Target, a rhodanese domain-containing protein from Thermodesulfobacteriota: MLRIISSFVGLLISVLPGHAEDDVNIIDIVQTDRLLQDGAVFIDNRLEQKFFLGHIKGAVNLPFFVENDPGNKMTRENLFKAIGDKETVVFYCTGNQRAYHALKQAKQWGVSAEMYWYKNGFEEWKMLKKKIVD

Starting binder, a nanobody numbered sequentially along its chain: QVQLVESGGGLVQAGGSLRLSCAASGIAISKYKVGWYRQAPGKERELVAGINADGTSIYYADSVKGRFTISRDNAKNTVYLQMNSLKPEDTAVYYCAAMESPSVQPIYWGQGTQVTVSS

Folding the sequences together gives this model.
Amino acid sequence: MLRIISSFVGLLISVLPGHAEDDVNIIDIVQTDRLLQDGAVFIDNRLEQKFFLGHIKGAVNLPFFVENDPGNKMTRENLFKAIGDKETVVFYCTGNQRAYHALKQAKQWGVSAEMYWYKNGFEEWKMLKKKIVD
Amino acid sequence: QVQLVESGGGLVQAGGSLRLSCAASGIAISKYKVGWYRQAPGKERELVAGINADGTSIYYADSVKGRFTISRDNAKNTVYLQMNSLKPEDTAVYYCAAMESPSVQPIYWGQGTQVTVSS
């Protein structure tokens, strides 16, 4: 099957680049903007302060750290609530690996939505002058 | 010329309260996101409370949640920081800053007001 990754769902949107860090779907800014316009759920894994200063429109702020860290705000319950019945979710942070680890945790929790990592994150979004809200 | 003037700092016993004011001139503070920052000796400046331009989003640092309240009075062109249950750890110079919403960088800074909390 040409769609190893897309065997999770989705027929013709297979993005097959087995290139991703531990088999996650990495997207660029163009794909990210398209998913935003299409109504995907955006999870902002940055600290609350950074979210307050500016974020992608409609994003839900779930700061992610390891489970024992008191700064961690992403729980199974609040992630599933944020996703609801939507079929697509995008994780982003500043541009480091925090959102990748959040996505992996979501995968372990059994999230059924298609999950994407906007790897270059909010720094790229800001640098390329994409729309920011607060 | 734009000016932000803080007032209301001083010396207070632990457990006490202070109300800081940030009076703006040269701009309509209602069009700006405003933050209260503090800098203790030997530490970096940190944002402790913030309110966006239309007042729909408010931020508090974990260290001050439940004790500090930010508010704005657009008619007086002023932003406030009510500080209750003060602790010695709250000792710092407090600054107000205005930034374009949704800009992430402050444009205008006040001169700062000293808050000292004695045990």

The site on the target combines the helical residues E48, Q49, F52, L53, F122 and K126 with the loop residues G54, I132 and D134, the last residue of the chain. Every complex here is a model, and every binding outcome is predicted from those models rather than measured.

In the starting complex, the binder's K33 (CDR1) lies against the target's F52, hydrogen bonds to the L53 backbone and forms a salt bridge with D134. In CDR2, N52 hydrogen bonds to the target's D134 backbone, and Y59 rests on E48, Q49 and F52. In CDR3, S101 hydrogen bonds to the target's D134, P102 covers I132, V133 and D134, and V104 meets L53. From the framework, L47 contacts the target's Q49 and F52, while K65 pairs with E48, which also has the binder's like-charged D62 nearby.

Step 1. Y59R greatly weakens predicted binding to the target. The CDR2 tyrosine lays its ring across the target's E48, Q49 and F52, and with arginine there the complex no longer settles into a reliable arrangement. A positive charge near E48 looks attractive, but a flexible, charged side chain probably cannot replace the flat ring surface. The starting design remains the running best.

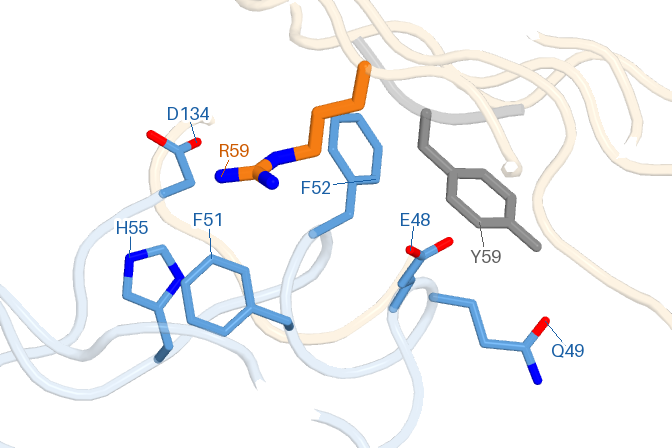
Y59R near the target's E48, Q49 and F52, with the old side chain in gray, the new one in orange and target residues in blue. Only one of the repeated predictions is pictured each time, with dashes for its possible hydrogen bonds; the text goes by what most predictions agree on, which may be fewer bonds.

Step 2. Logged S57R. Predicted affinity for the target: about the same. The CDR2 serine only grazes the target's F52 and D134, whereas arginine lies against both and hydrogen bonds to the D134 backbone. The added contacts bring no clear gain, perhaps because ordering a long side chain costs as much as they return. S57 stays.

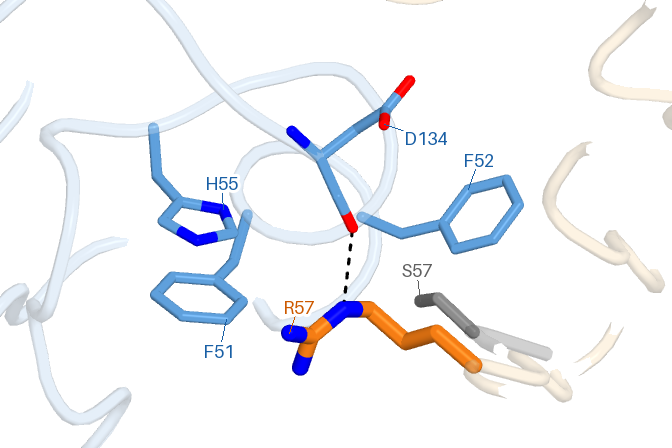
S57R with the target's F51, F52, H55 and D134.

Step 3. The binder with I51Y, Y59D and P102S should bind the target far less avidly than the running best. I51 in CDR2 hardly reaches the target's F52, but Y59 and P102 each cover a patch of the site. The variant has no dependable placement, so its contacts cannot be read. Aspartate at 59 removes the ring and would bring negative charge toward the target's E48, a plausible cause that cannot be separated from the other mutations. None is kept.

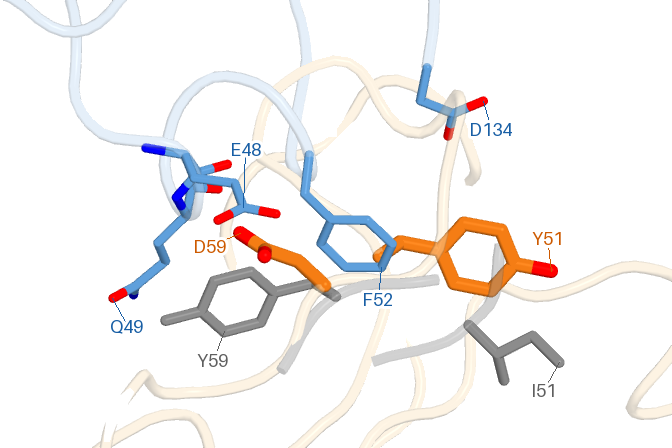
Y59D and I51Y laid onto the earlier design's pose, near the target's E48, Q49, F52 and D134.

Step 4. The binder bearing N52Y and P102T is predicted to underperform the running best. The new CDR2 tyrosine exchanges asparagine's hydrogen bond to the target's D134 backbone for one to the F51 backbone, and leans on F52 and H55. The binder's V104 also gains the target's K126. However, T102 holds no lasting contact where proline covered I132 through D134, and the binder's K33 loses its salt bridge. The looser hold on the target's chain end seems to outweigh the gains, and both mutations are dropped.

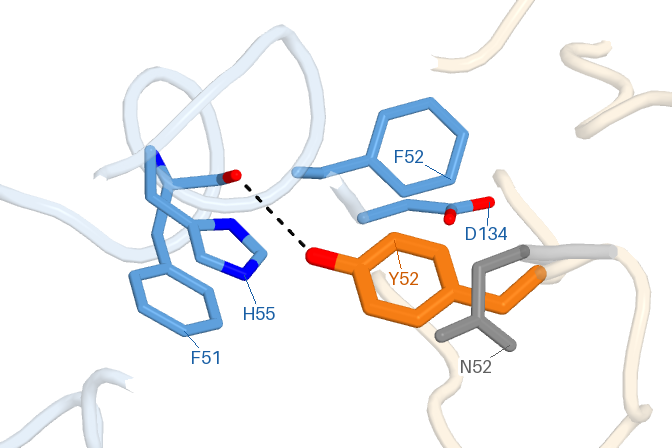
N52Y with the old binder laid onto the new pose, near the target's F51, F52, H55 and D134.

Step 5. The K33F, S101G variant is predicted to bind the target much worse. No convincing complex emerges. Phenylalanine could in principle rest on the target's F52, but it cannot supply lysine's salt bridge to D134 or its hydrogen bond to the L53 backbone. Glycine also removes the CDR3 hydroxyl available to D134. These combined polar losses are a likely explanation, and the running best is unchanged.

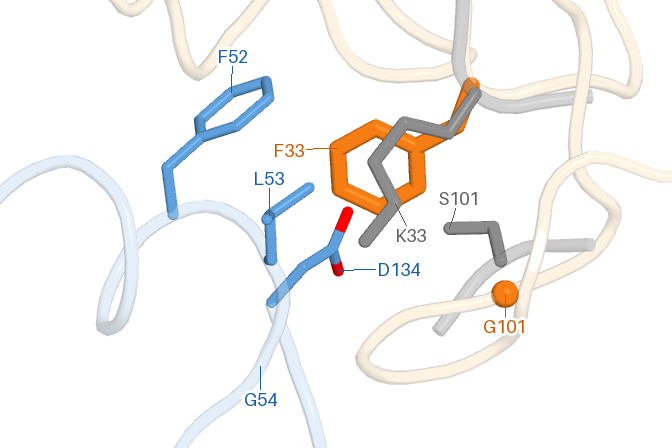
K33F and S101G with the target's F52, L53, G54 and D134.

Step 6. K33V with P102W sharply weakens modeled binding to the target. The binder's position becomes uncertain. Valine is too short and nonpolar to do the work of K33, and tryptophan puts a bulky ring where compact proline met the target's I132, V133 and D134. Either change could be responsible, and neither is carried forward.

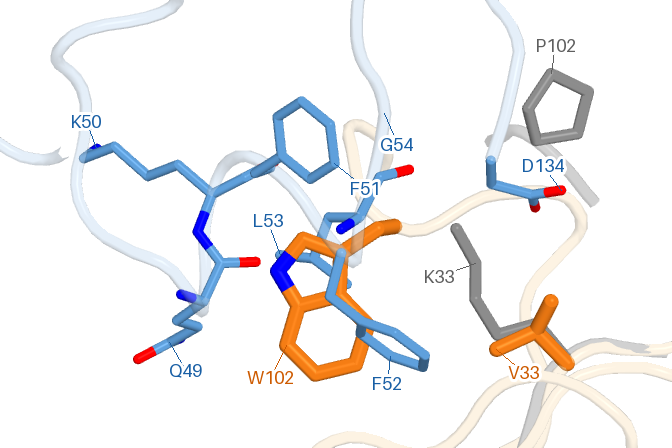
P102W and K33V laid onto the earlier design's pose, with target residues including F52, L53, G54 and D134.

Step 7. Logged V104T. Predicted affinity for the target: improved. This CDR3 position sits against the target's L53 both before and after, so the contacts do not explain the gain. Threonine keeps valine's branched shape while swapping a methyl for a hydroxyl, which may suit a partly exposed spot near the target's K126. V104T enters the running best.

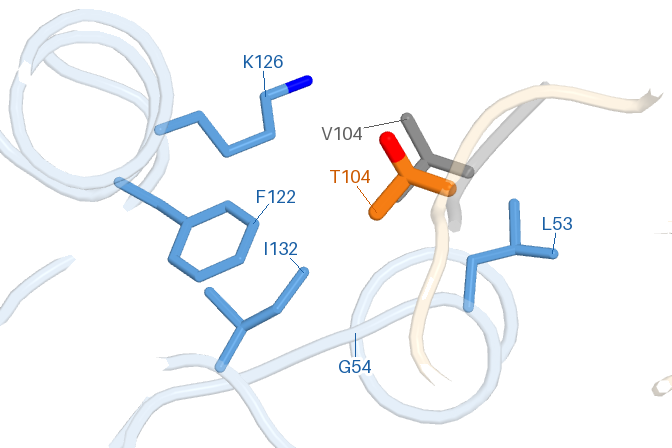
V104T with the target's L53, G54, F122, K126 and I132.

Step 8. The binder with G50T and S101D should bind the target much less avidly than the running best. G50 in CDR2 just brushes the target's F52, and S101 hydrogen bonds to D134. The variant finds no trustworthy binding arrangement. Aspartate would face D134 with a like charge, and threonine may crowd space that glycine leaves open. Both are discarded.

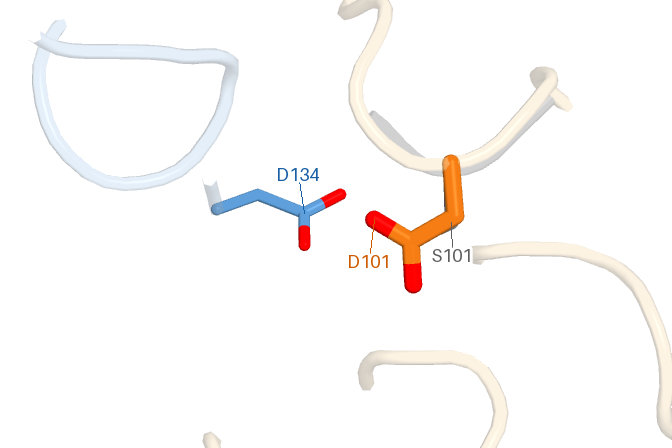
S101D laid onto the earlier design's pose, beside the target's D134.

Step 9. The binder bearing G50R, S57I and S103D is predicted to fall far short of the running best. In the running best, G50 skims the target's F52, S57 now rests on it, and S103 in CDR3 lightly meets L53 and D134. The variant cannot be placed with confidence. Arginine accommodated at 57 in step 2 shows that size alone is not a problem there, so crowding at 50 or added negative charge near D134 may matter more, though nothing is isolated. All three are dropped.

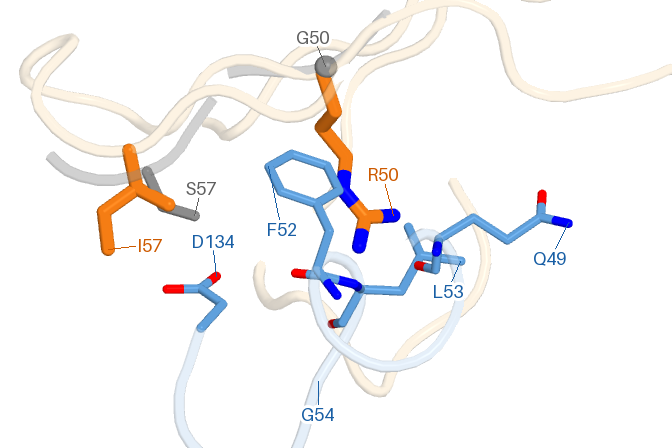
S57I and G50R laid onto the earlier design's pose, near the target's Q49, F52, L53, G54 and D134.

Step 10. The I51M, Y59T variant is expected to bind the target far worse. Again no well-defined complex forms. I51 has only marginal contact with the target's F52, while threonine is too small to span E48, Q49 and F52 as Y59 does. This fits the need for a ring suggested by step 1, although I51M may contribute. The running best stands.

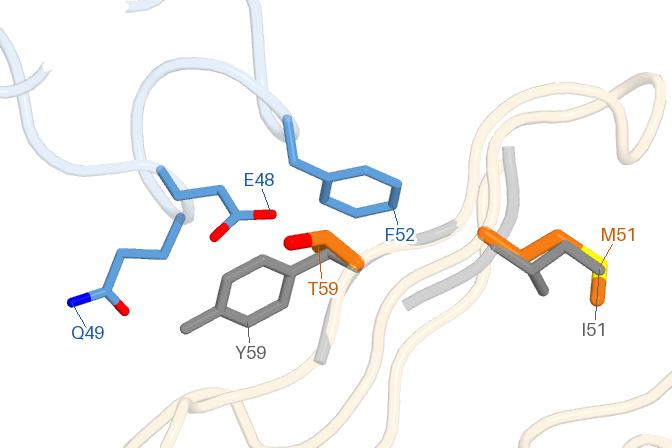
Y59T and I51M laid onto the earlier design's pose, near the target's E48, Q49 and F52.

Step 11. K33S, S57T and P102L together strongly weaken predicted binding to the target. The mutations alter the binder's contact with the target's F52 at 57 and with I132 through D134 at 102, and leave its placement unresolved. Serine at 33 is polar but lacks the reach and charge with which lysine engages F52, L53 and D134. That loss is a reasonable suspect, shared with steps 5 and 6. Nothing is retained.

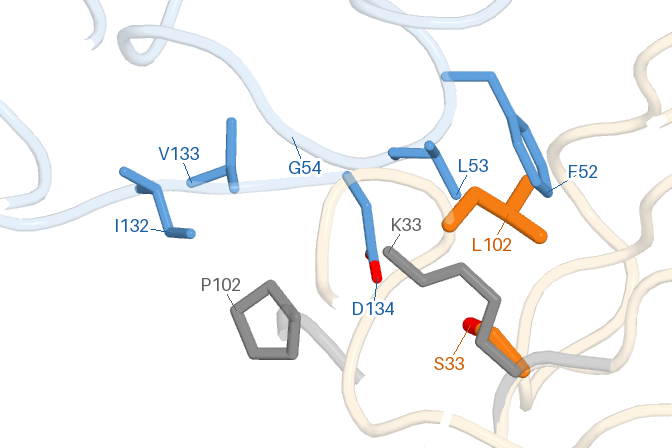
P102L and K33S laid onto the earlier design's pose, with target residues including F52, L53, I132 and D134.

Step 12. Logged P102G and Q105E. Predicted affinity for the target: improved. Glycine gives up proline's coverage of the target's chain end, keeping only a faint touch on I132 and D134, and the binder's S101 loses its hydrogen bond to D134. Position 105 in CDR3 has no persistent target contact as either residue. The contacts do not account for the gain, which might come from a more relaxed loop or from the added charge. Evidently neither the proline nor the S101 bond is indispensable. Both mutations join the running best.

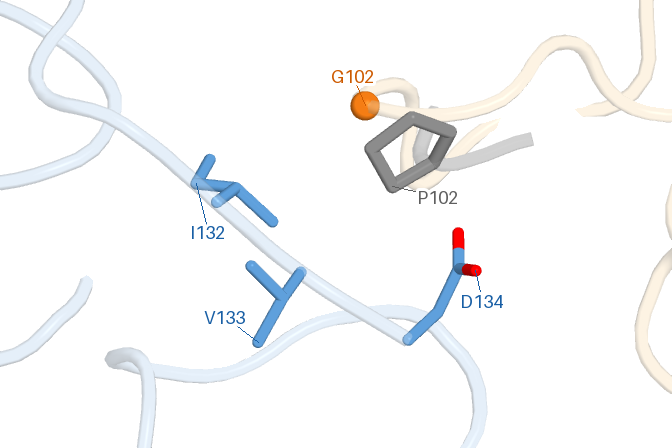
P102G with the target's I132, V133 and D134.

Step 13. The binder with S103N should bind the target about as avidly as the running best. Serine and asparagine each make only glancing contact with the target's L53. A modest polar swap at the edge of the interface appears to matter little, and S103 stays.

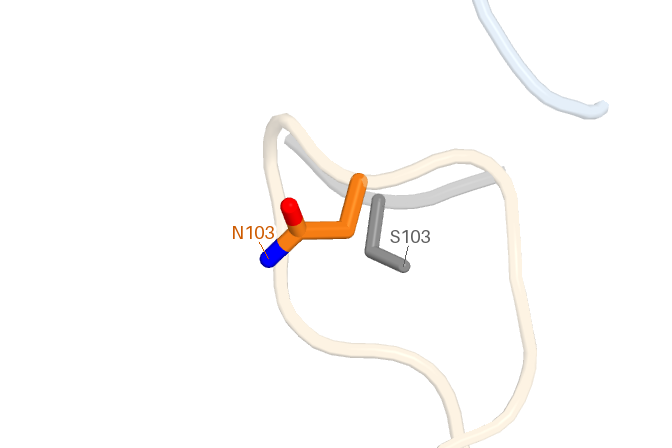
S103N, with no target residue close enough to be drawn.

Step 14. The binder bearing K33N, V34I and T104L is predicted to underperform the running best by a wide margin. Asparagine at 33 still hydrogen bonds to the target's D134, and the binder's S101 regains its bond there, but the salt bridge and the bond to the L53 backbone are gone. I34 in CDR1 loses valine's slight contact with the target's F52, while L104 meets L53 as threonine does. Neutral hydrogen bonds seem a poor substitute for lysine, though the other mutations may share the blame. The set is rejected.

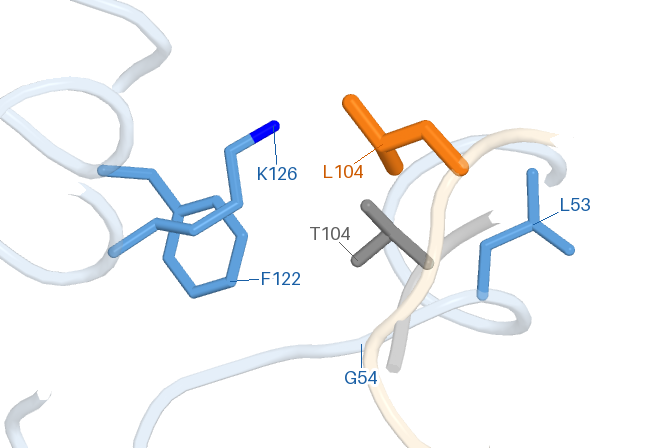
T104L with the target's L53, G54, F122 and K126.

Step 15. The Y59F, M99F, E100P variant is predicted to bind the target better. F59 keeps the contacts with the target's E48, Q49 and F52, suggesting that the ring matters and the hydroxyl is dispensable. In CDR3, F99 takes over from methionine against the target's L53 with a broader, more rigid hydrophobic face. Position 100 stays out of steady contact, though proline may stiffen the loop and removes a negative charge. The credit cannot be divided, and all three pass into the running best.

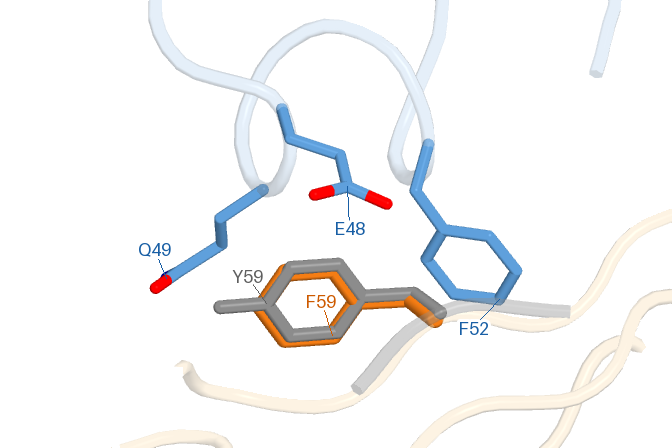
Y59F with the target's E48, Q49 and F52.

Step 16. F99E greatly weakens predicted binding to the target. Phenylalanine sits firmly on the target's L53, which glutamate scarcely reaches. A new hydrogen bond from the binder's G102 backbone to the target's D134 does not compensate. This single mutation suggests that L53 needs a hydrophobic partner, as both methionine and phenylalanine provide. F99 stays.

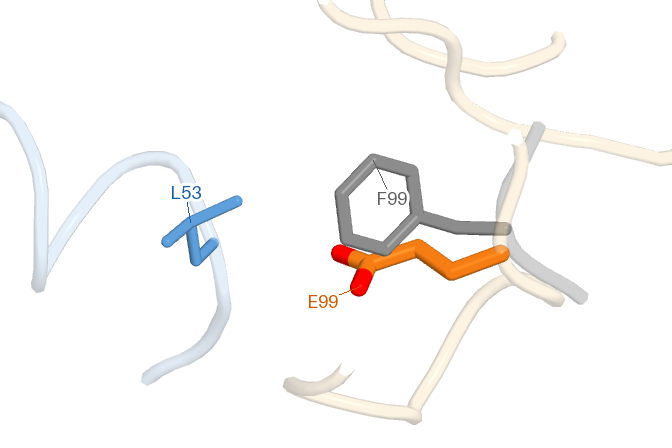
F99E beside the target's L53.

The best design overall comes from step 15 and carries Y59F, M99F, E100P, P102G, V104T and Q105E. It is predicted to bind far better than the start, with a confidently modeled interface.

Final binder: QVQLVESGGGLVQAGGSLRLSCAASGIAISKYKVGWYRQAPGKERELVAGINADGTSIFYADSVKGRFTISRDNAKNTVYLQMNSLKPEDTAVYYCAAFPSGSTEPIYWGQGTQVTVSS

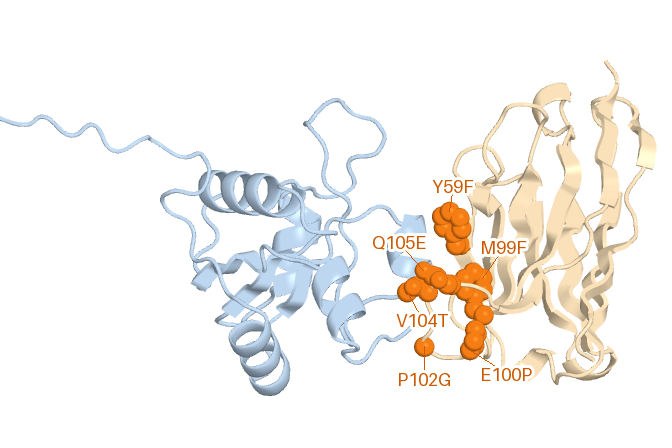
The whole final complex, with the target in pale blue, the binder in pale orange and side chains that differ from the start as orange spheres.

For this target, the predictions favor hydrophobic cover over F52 and L53, flanked by lysines that pair with the acidic residues. Binder position 59 wants an aromatic ring across the target's E48, Q49 and F52, and position 99 a sizable hydrophobic side chain on L53, supported by framework L47 against Q49 and L53. The binder's K33 lies along the target's F52, L53 and D134, bonding to the L53 backbone and forming the D134 salt bridge. Every variant replacing it fares far worse, though always alongside other mutations. The binder's N52 holds the D134 backbone, and its K65 pairs with the target's E48. At 104 the predictions prefer threonine, which in the final complex rests on the target's F122 and K126. Glycine at 102, proline at 100 and glutamate at 105 belong to favored combinations, without individual evidence.

The predictions argue against removing the ring at 59, placing an acid at 99 or giving up the lysine at 33. More tentatively, they disfavor enlarging the binder's G50 and adding acids at 101 or 103 near the target's D134. Extra contacts alone, as with arginine at 57, are no assurance of stronger predicted binding.